# Fitting a minibinder to a fungal rhodanese domain

The target was a rhodanese domain-containing protein from Dikarya, the higher fungi. Its binding site combined a cysteine-containing loop leading into a helix, a partly hydrophobic helical face, and an aromatic patch followed by an acidic C-terminal tail.

Target sequence: MANVSDLKYITVATLREWLKKGKSASNDKFAIVDVRDSDYAGGHIKGCLHFPSGNFYNSLSELKDTLVQRNARDVVIHCAMSQSRAPKAALTFMKETAGLEHPFRVWVLKGGFTKWVMEYGEDSEVTEDYDRRFWDDDY

Starting minibinder, 69 residues: MTKRERRDIAFMIADPLQVSLVDMERNPGPGTEEEIRLVREILERSERGLDREEFDELLRLYEEYKARQ

The binder's N-terminus lay along the target's tail, while Arg7 and Phe11 in its first helix covered the face around target Thr114. From its second helix, Glu47 reached the loop carrying target Met81. Every structure and binding outcome here came from computation rather than experiment.

## Variant 1

Replacing binder Lys3 with Arg and Leu50 with Ile presumably made the design superior to the starting one in binding the target. Lys3, in the first helix, had rested against target Phe134 and Trp135 and formed a salt bridge with target Asp137. Arg3 gave up that bridge, but hydrogen-bonded to the backbone of both aromatic residues and reached target Tyr139. Binder Met1 also gained a backbone hydrogen bond to that tyrosine.

In the loop after the second helix, Ile50 kept leucine's contact with target Phe134 but lost Trp135. Arginine's broad guanidinium group may have suited this aromatic patch, though neither replacement was tested alone. Both were carried forward as the running best.

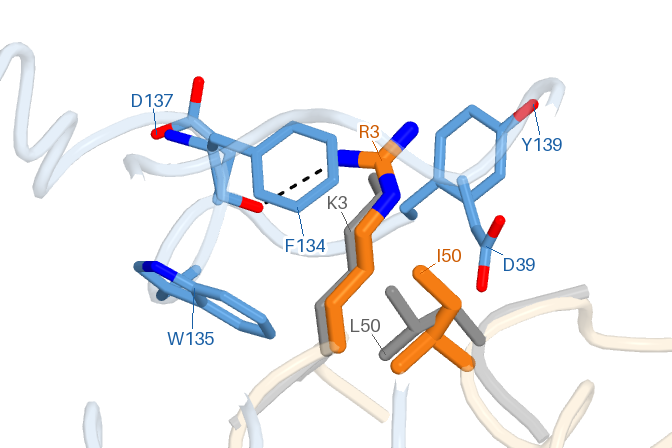
Binder Lys3 to Arg and Leu50 to Ile beside target Phe134, Trp135, Asp137 and Tyr139, with old side chains gray, new ones orange and target residues blue. In every panel, a dashed line is a polar contact in that particular model; some don't hold up in repeat predictions, and the text doesn't count them.

## Variant 2

With Ala14 to Gly, Ser46 to Pro and Glu47 to Leu, the binder was expected to bind far less tightly. Glu47 had hydrogen-bonded to the target backbone from Met81 through Ser84 and paired with target Arg85, which a leucine side chain cannot do. Glycine and proline may also have destabilized the two helices where they passed target Met81. No reliable pose emerged to check either idea.

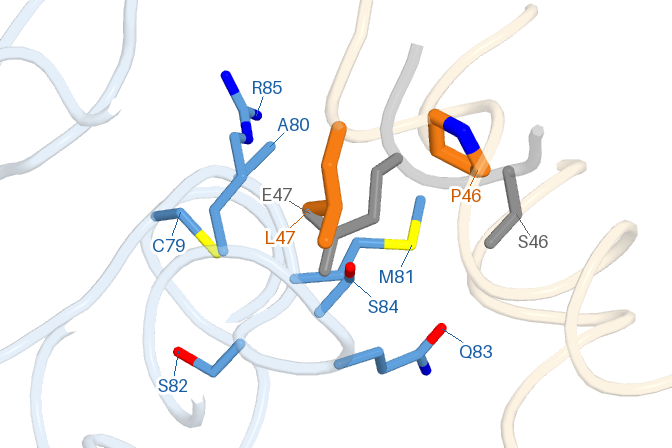
Binder Glu47 to Leu and Ser46 to Pro, overlaid on the earlier pose beside target Cys79 through Arg85.

## Variant 3

Thr2 to Ile and Ala10 to Glu on the binder sent predicted binding sharply down against the running best. Thr2 had lain against target Asp136 and Asp137, while Ala10 only grazed target Met81. The new complex could not be placed with confidence, but a greasy group beside acids and a charge beside methionine were both plausible mismatches.

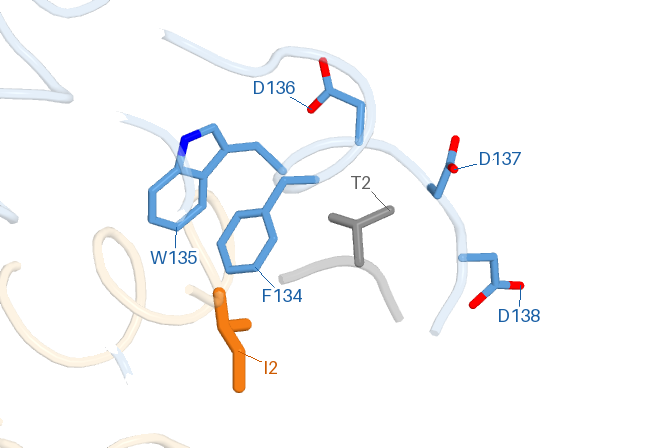
Binder Thr2 to Ile, overlaid on the earlier pose beside target Phe134 through Asp138.

## Variant 4

The complex with a binder bearing Arg3 to Ala and Glu47 to Phe was likely looser than with the running best. Ala3 lost arginine's hold on the aromatic patch and merely brushed target Asp137. The binder adopted a different pose, with Phe47 against target Ser38, Asp39 and Arg85. That packing apparently did not repay the lost hydrogen bonds and salt bridge.

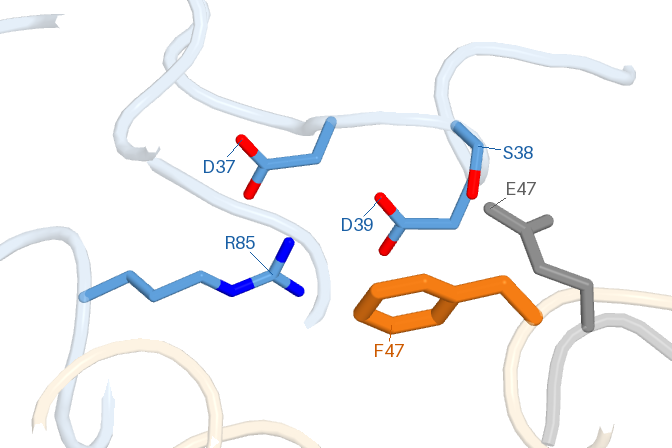
Binder Glu47 to Phe near target Ser38, Asp39 and Arg85, with the old binder overlaid on the new pose.

## Variant 5

Arg3 to Tyr, Arg4 to Gln and Arg6 to Lys presumably made the binder far inferior to the running best. Arg4 had contacted target Trp135, hydrogen-bonded to Tyr130 and paired with Asp136, while binder Arg6 bonded to the backbone of target Tyr139. Stripping these guanidinium groups, along with that of Arg3, probably undermined the first helix's grip near the acidic tail, although the resulting pose was too uncertain to read.

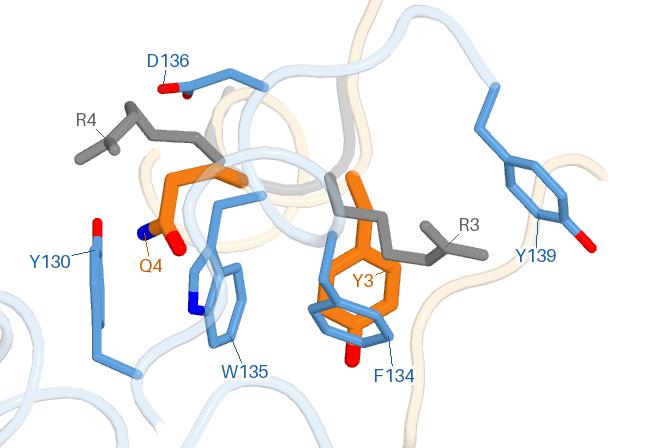
Binder Arg3 to Tyr and Arg4 to Gln, overlaid on the earlier pose near target Tyr130, Phe134, Trp135 and Asp136.

## Variant 6

With Thr2 to Ser, Arg6 to Met and Asp8 to Thr, much weaker binding was expected. Ser2 still touched target Asp136 but not Asp137, and Met6 leaned on target Tyr139 without arginine's hydrogen bond. Position 8 remained at the fringe, near target Met118.

Farther along the helix, binder Arg7 lost target Val117, and binder Phe11 lost target Thr114 and Lys115. New contacts, including a salt bridge from Arg7 to target Asp39, seemingly failed to compensate.

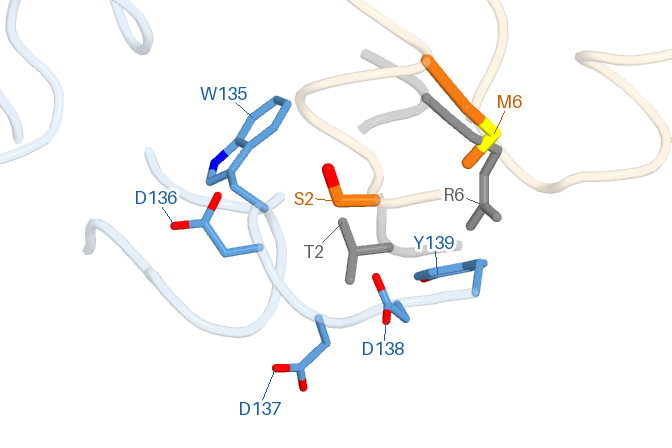
Binder Thr2 to Ser and Arg6 to Met beside target Trp135 through Tyr139.

## Variant 7

Arg3 to Phe and Glu47 to Phe on the binder took computed binding far below the running best. In an altered pose, Phe3 lay against target Asp137 and Asp138 instead of the aromatic patch, and Phe47 again met target Ser38, Asp39 and Arg85. Neither ring could supply the side-chain hydrogen bonds it displaced, a likely reason for the decline.

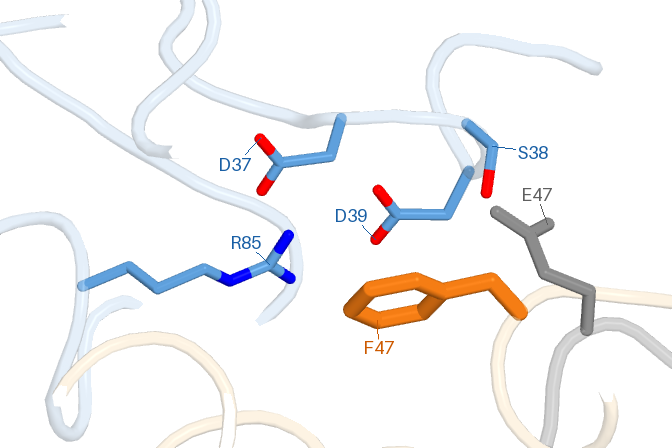
Binder Glu47 to Phe near target Asp37, Ser38, Asp39 and Arg85, with the old binder overlaid on the new pose.

## Variant 8

The complex with a binder bearing Arg4 to Gln and Phe11 to Asn was likely much looser. Phe11 had covered target Met81, Thr114, Lys115 and Met118, a surface that small, polar asparagine would probably cover poorly. Glutamine, meanwhile, could not keep Arg4's salt bridge to target Asp136. There was no dependable pose to show what remained.

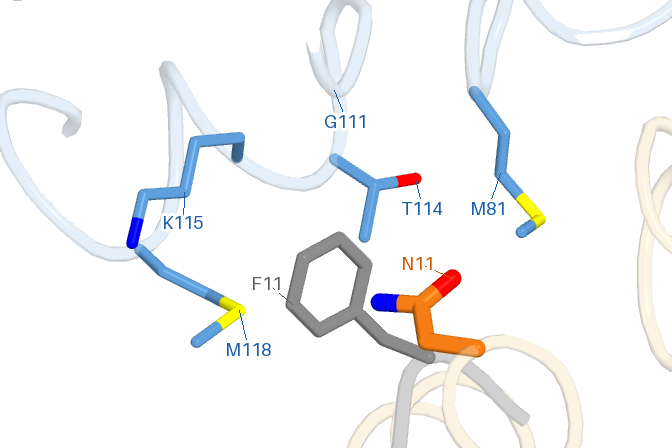
Binder Phe11 to Asn beside target Met81, Thr114, Lys115 and Met118.

## Variant 9

Arg3 to Lys, Gly29 to Asp and Glu47 to Arg presumably left the binder far inferior to the running best. The pose changed, with Lys3 hydrogen-bonding to the backbone of target Arg133 and Arg47 to target Ser38. Loop position 29 made no lasting target contact before or after. Since the starting design had accommodated Lys3, the stronger suspect was the charge reversal at position 47, which had faced target Arg85.

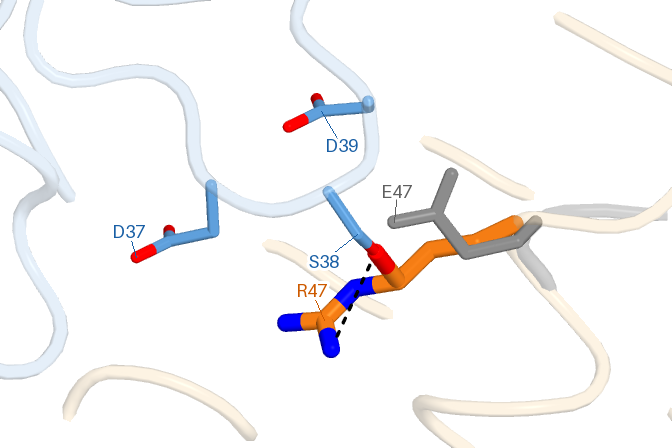
Binder Glu47 to Arg near target Asp37, Ser38 and Asp39, with the old binder overlaid on the new pose.

## Variant 10

With Ala14 to Leu, Leu43 to Met and Ser46 to Tyr, the binder was expected to hold the target far less tightly. Leu14 settled against target Met81 and Met43 against target Gln83, while Tyr46 stayed on target Met81 and added a hydrogen bond to Thr114. Binder Met1 lost its backbone bond to target Tyr139, but the changes were mostly gains and did not explain the result.

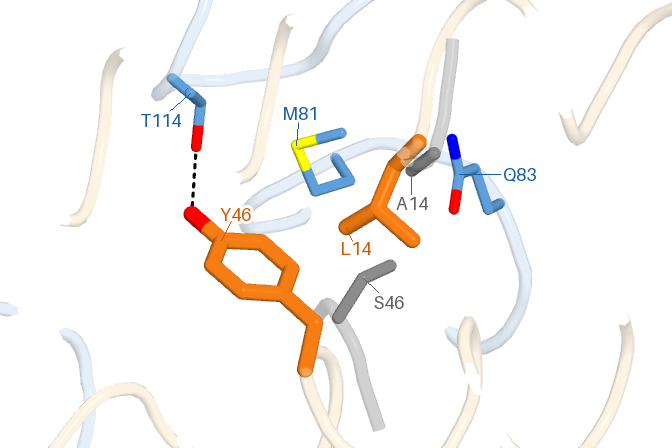
Binder Ser46 to Tyr and Ala14 to Leu beside target Met81, Gln83 and Thr114.

## Variant 11

Met1 to Asp and Ser46 to Arg on the binder brought predicted binding steeply down. Met1 had used its backbone to bond with target Asp138 and Tyr139, and Ser46 had sat against target Met81. The variant's placement was uncertain. Aspartate may have been repelled by the acidic tail, or arginine may have crowded the methionine.

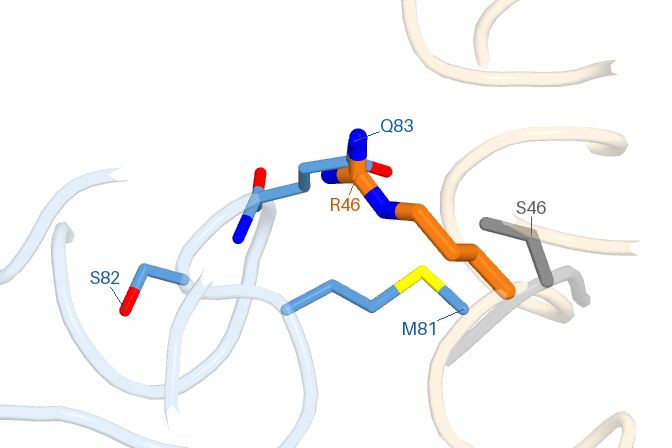
Binder Ser46 to Arg, overlaid on the earlier pose beside target Met81, Ser82 and Gln83.

## Variant 12

The complex with a binder bearing Arg6 to Phe, Ala14 to Met and Leu43 to Phe was likely far looser than with the running best. Arg6 had bonded to target Tyr139, whereas Ala14 and Leu43 had only skimmed the loop around target Gln83. No trustworthy pose was obtained, but together with variant 10 the result suggested that extra bulk beside this loop was unhelpful.

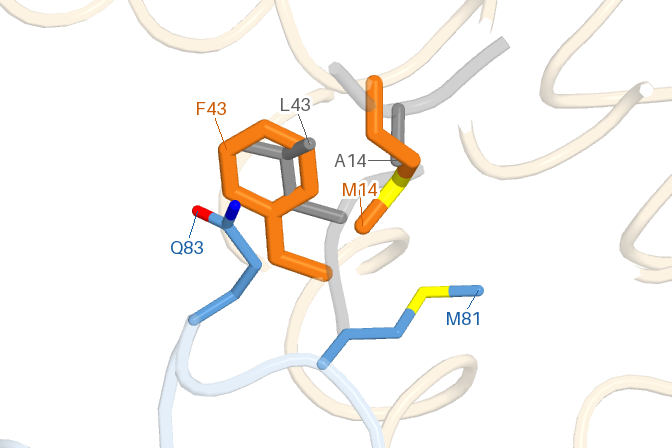
Binder Ala14 to Met and Leu43 to Phe beside target Met81 and Gln83.

## Variant 13

Arg4 to Glu, Arg7 to Asp and Phe11 to His presumably made the binder greatly inferior to the running best. Arg4's salt bridge with target Asp136 became a potential repulsion. Aspartate lacked the long chain that Arg7 had laid across target Thr114, Val117 and Trp135, and histidine was more polar than the ring it replaced. Any of these could have mattered, and the modelling settled on no clear arrangement.

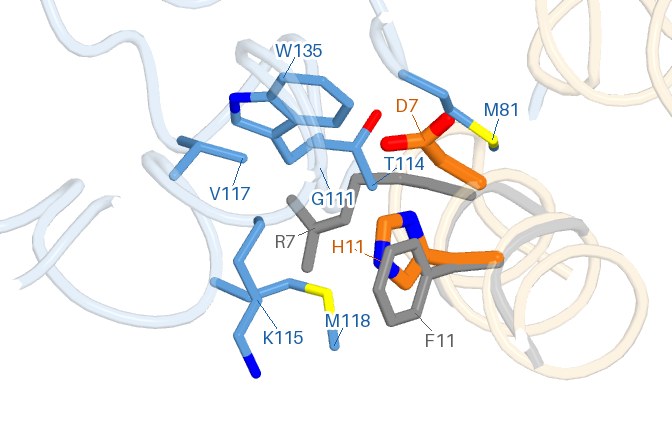
Binder Phe11 to His and Arg7 to Asp, overlaid on the earlier pose near target Met81, Thr114, Val117 and Trp135.

## Variant 14

With Glu35 to Ala and Glu47 to Arg, the binder was expected to bind much more weakly. Position 35, in the second helix, had no persistent target contact in either form. Arg47 left the target's Met81 loop and rested on target Ser38 in a different pose. This echoed variant 9 and strengthened the inference that the loop preferred an acid.

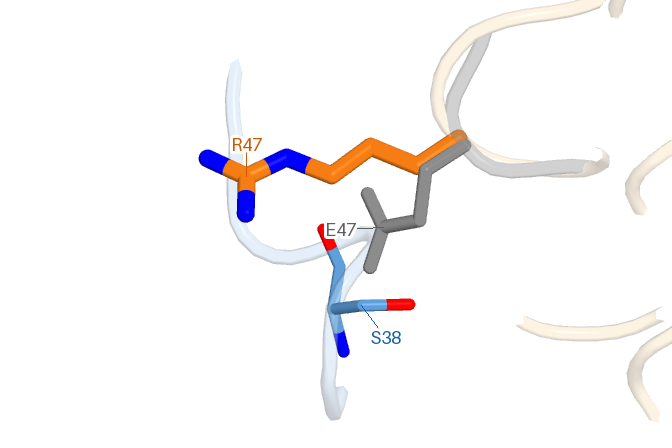
Binder Glu47 to Arg near target Ser38, with the old binder overlaid on the new pose.

## Variant 15

Leu43 to Met and Glu47 to Ile on the binder put computed binding far below the running best. Leu43 had scarcely reached target Gln83, so losing Glu47's hydrogen bonds and salt bridge seemed the likelier cause. As with leucine at this position, no convincing pose was found.

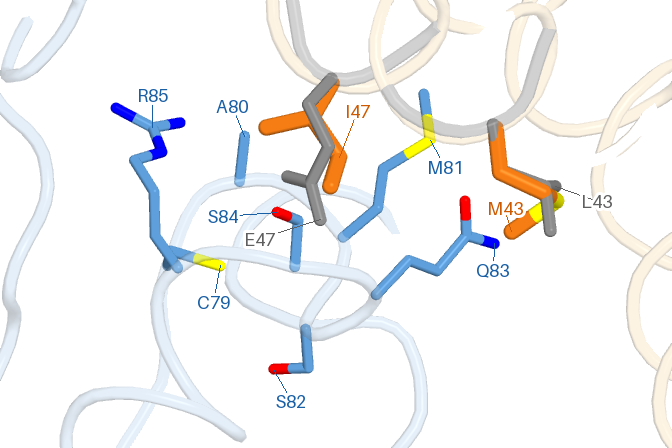
Binder Glu47 to Ile and Leu43 to Met, overlaid on the earlier pose beside target Cys79 through Arg85.

## Variant 16

The complex with a binder bearing Phe11 to Leu, Ala14 to Ser and Glu47 to Asp was likely far tighter than with the running best. Asp47 kept the salt bridge to target Arg85, nestled against Cys79 and Ser84, and now hydrogen-bonded to the target backbone at Ala80, Met81 and Arg85. Loops lined with backbone amides often cradle anions, and the shorter acid may have fitted this one better.

Leu11 retained target Met81, Thr114 and Lys115 while releasing Met118. Ser14 hydrogen-bonded to target Gln83, as binder Asp15 now did too. Binder Arg48 gained a salt bridge to target Asp37, though it also approached the like-charged target Arg85, and binder Ser46 lost target Met81. No single replacement could be given the credit, and all three were carried forward.

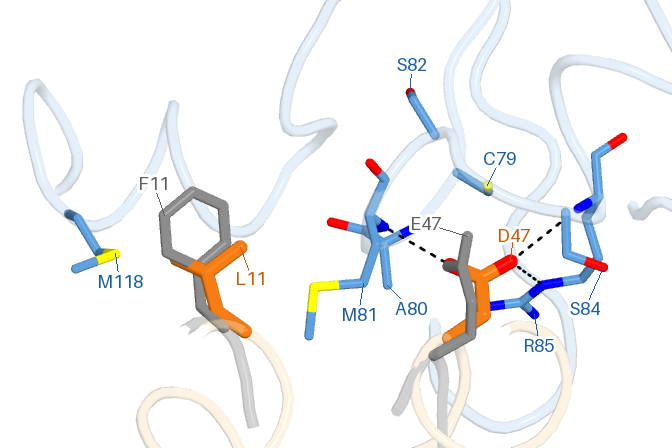
Binder Glu47 to Asp and Phe11 to Leu beside target Cys79, Ala80, Met81, Ser84, Arg85 and Met118.

## The resulting design

Variant 16 was the best overall, predicted to bind far better than the start. It carried Lys3 to Arg, Phe11 to Leu, Ala14 to Ser, Glu47 to Asp and Leu50 to Ile, and its interface was modelled with confidence.

Final sequence: MTRRERRDIALMISDPLQVSLVDMERNPGPGTEEEIRLVREILERSDRGIDREEFDELLRLYEEYKARQ

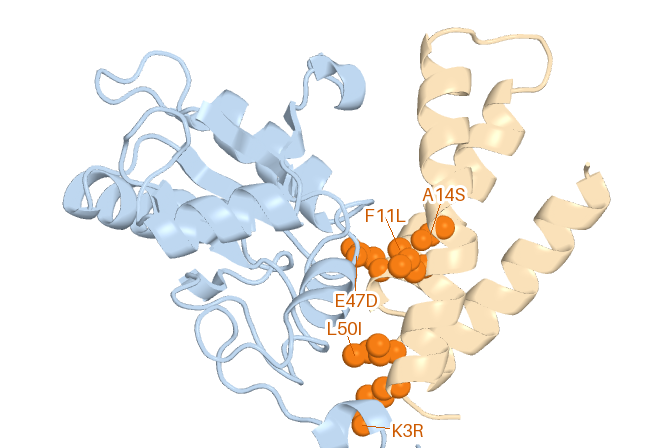
The whole final complex, with the target pale blue, the binder pale orange and side chains that differ from the start as orange spheres.

## What this target wants from a binder

The predictions favored an acid at binder position 47, facing the backbone of the target's Met81 loop and Arg85, with aspartate in the best combination. Near the target's aromatic patch and acidic tail, they favored arginines at binder positions 3, 4 and 6, supported by backbone bonds from the N-terminus and a hydrophobic residue at 50. The face around target Thr114 was best served by binder Arg7 and a nonpolar side chain at 11, while a small polar residue at 14 could reach target Gln83.

They disfavored hydrophobic or basic residues at binder position 47, acids in place of the first helix's arginines, polar residues at 11, proline at 46, and added bulk at 14, 43 and 46. Because replacements always came in groups, these preferences were inferences from combinations, with the acid at position 47 the best supported.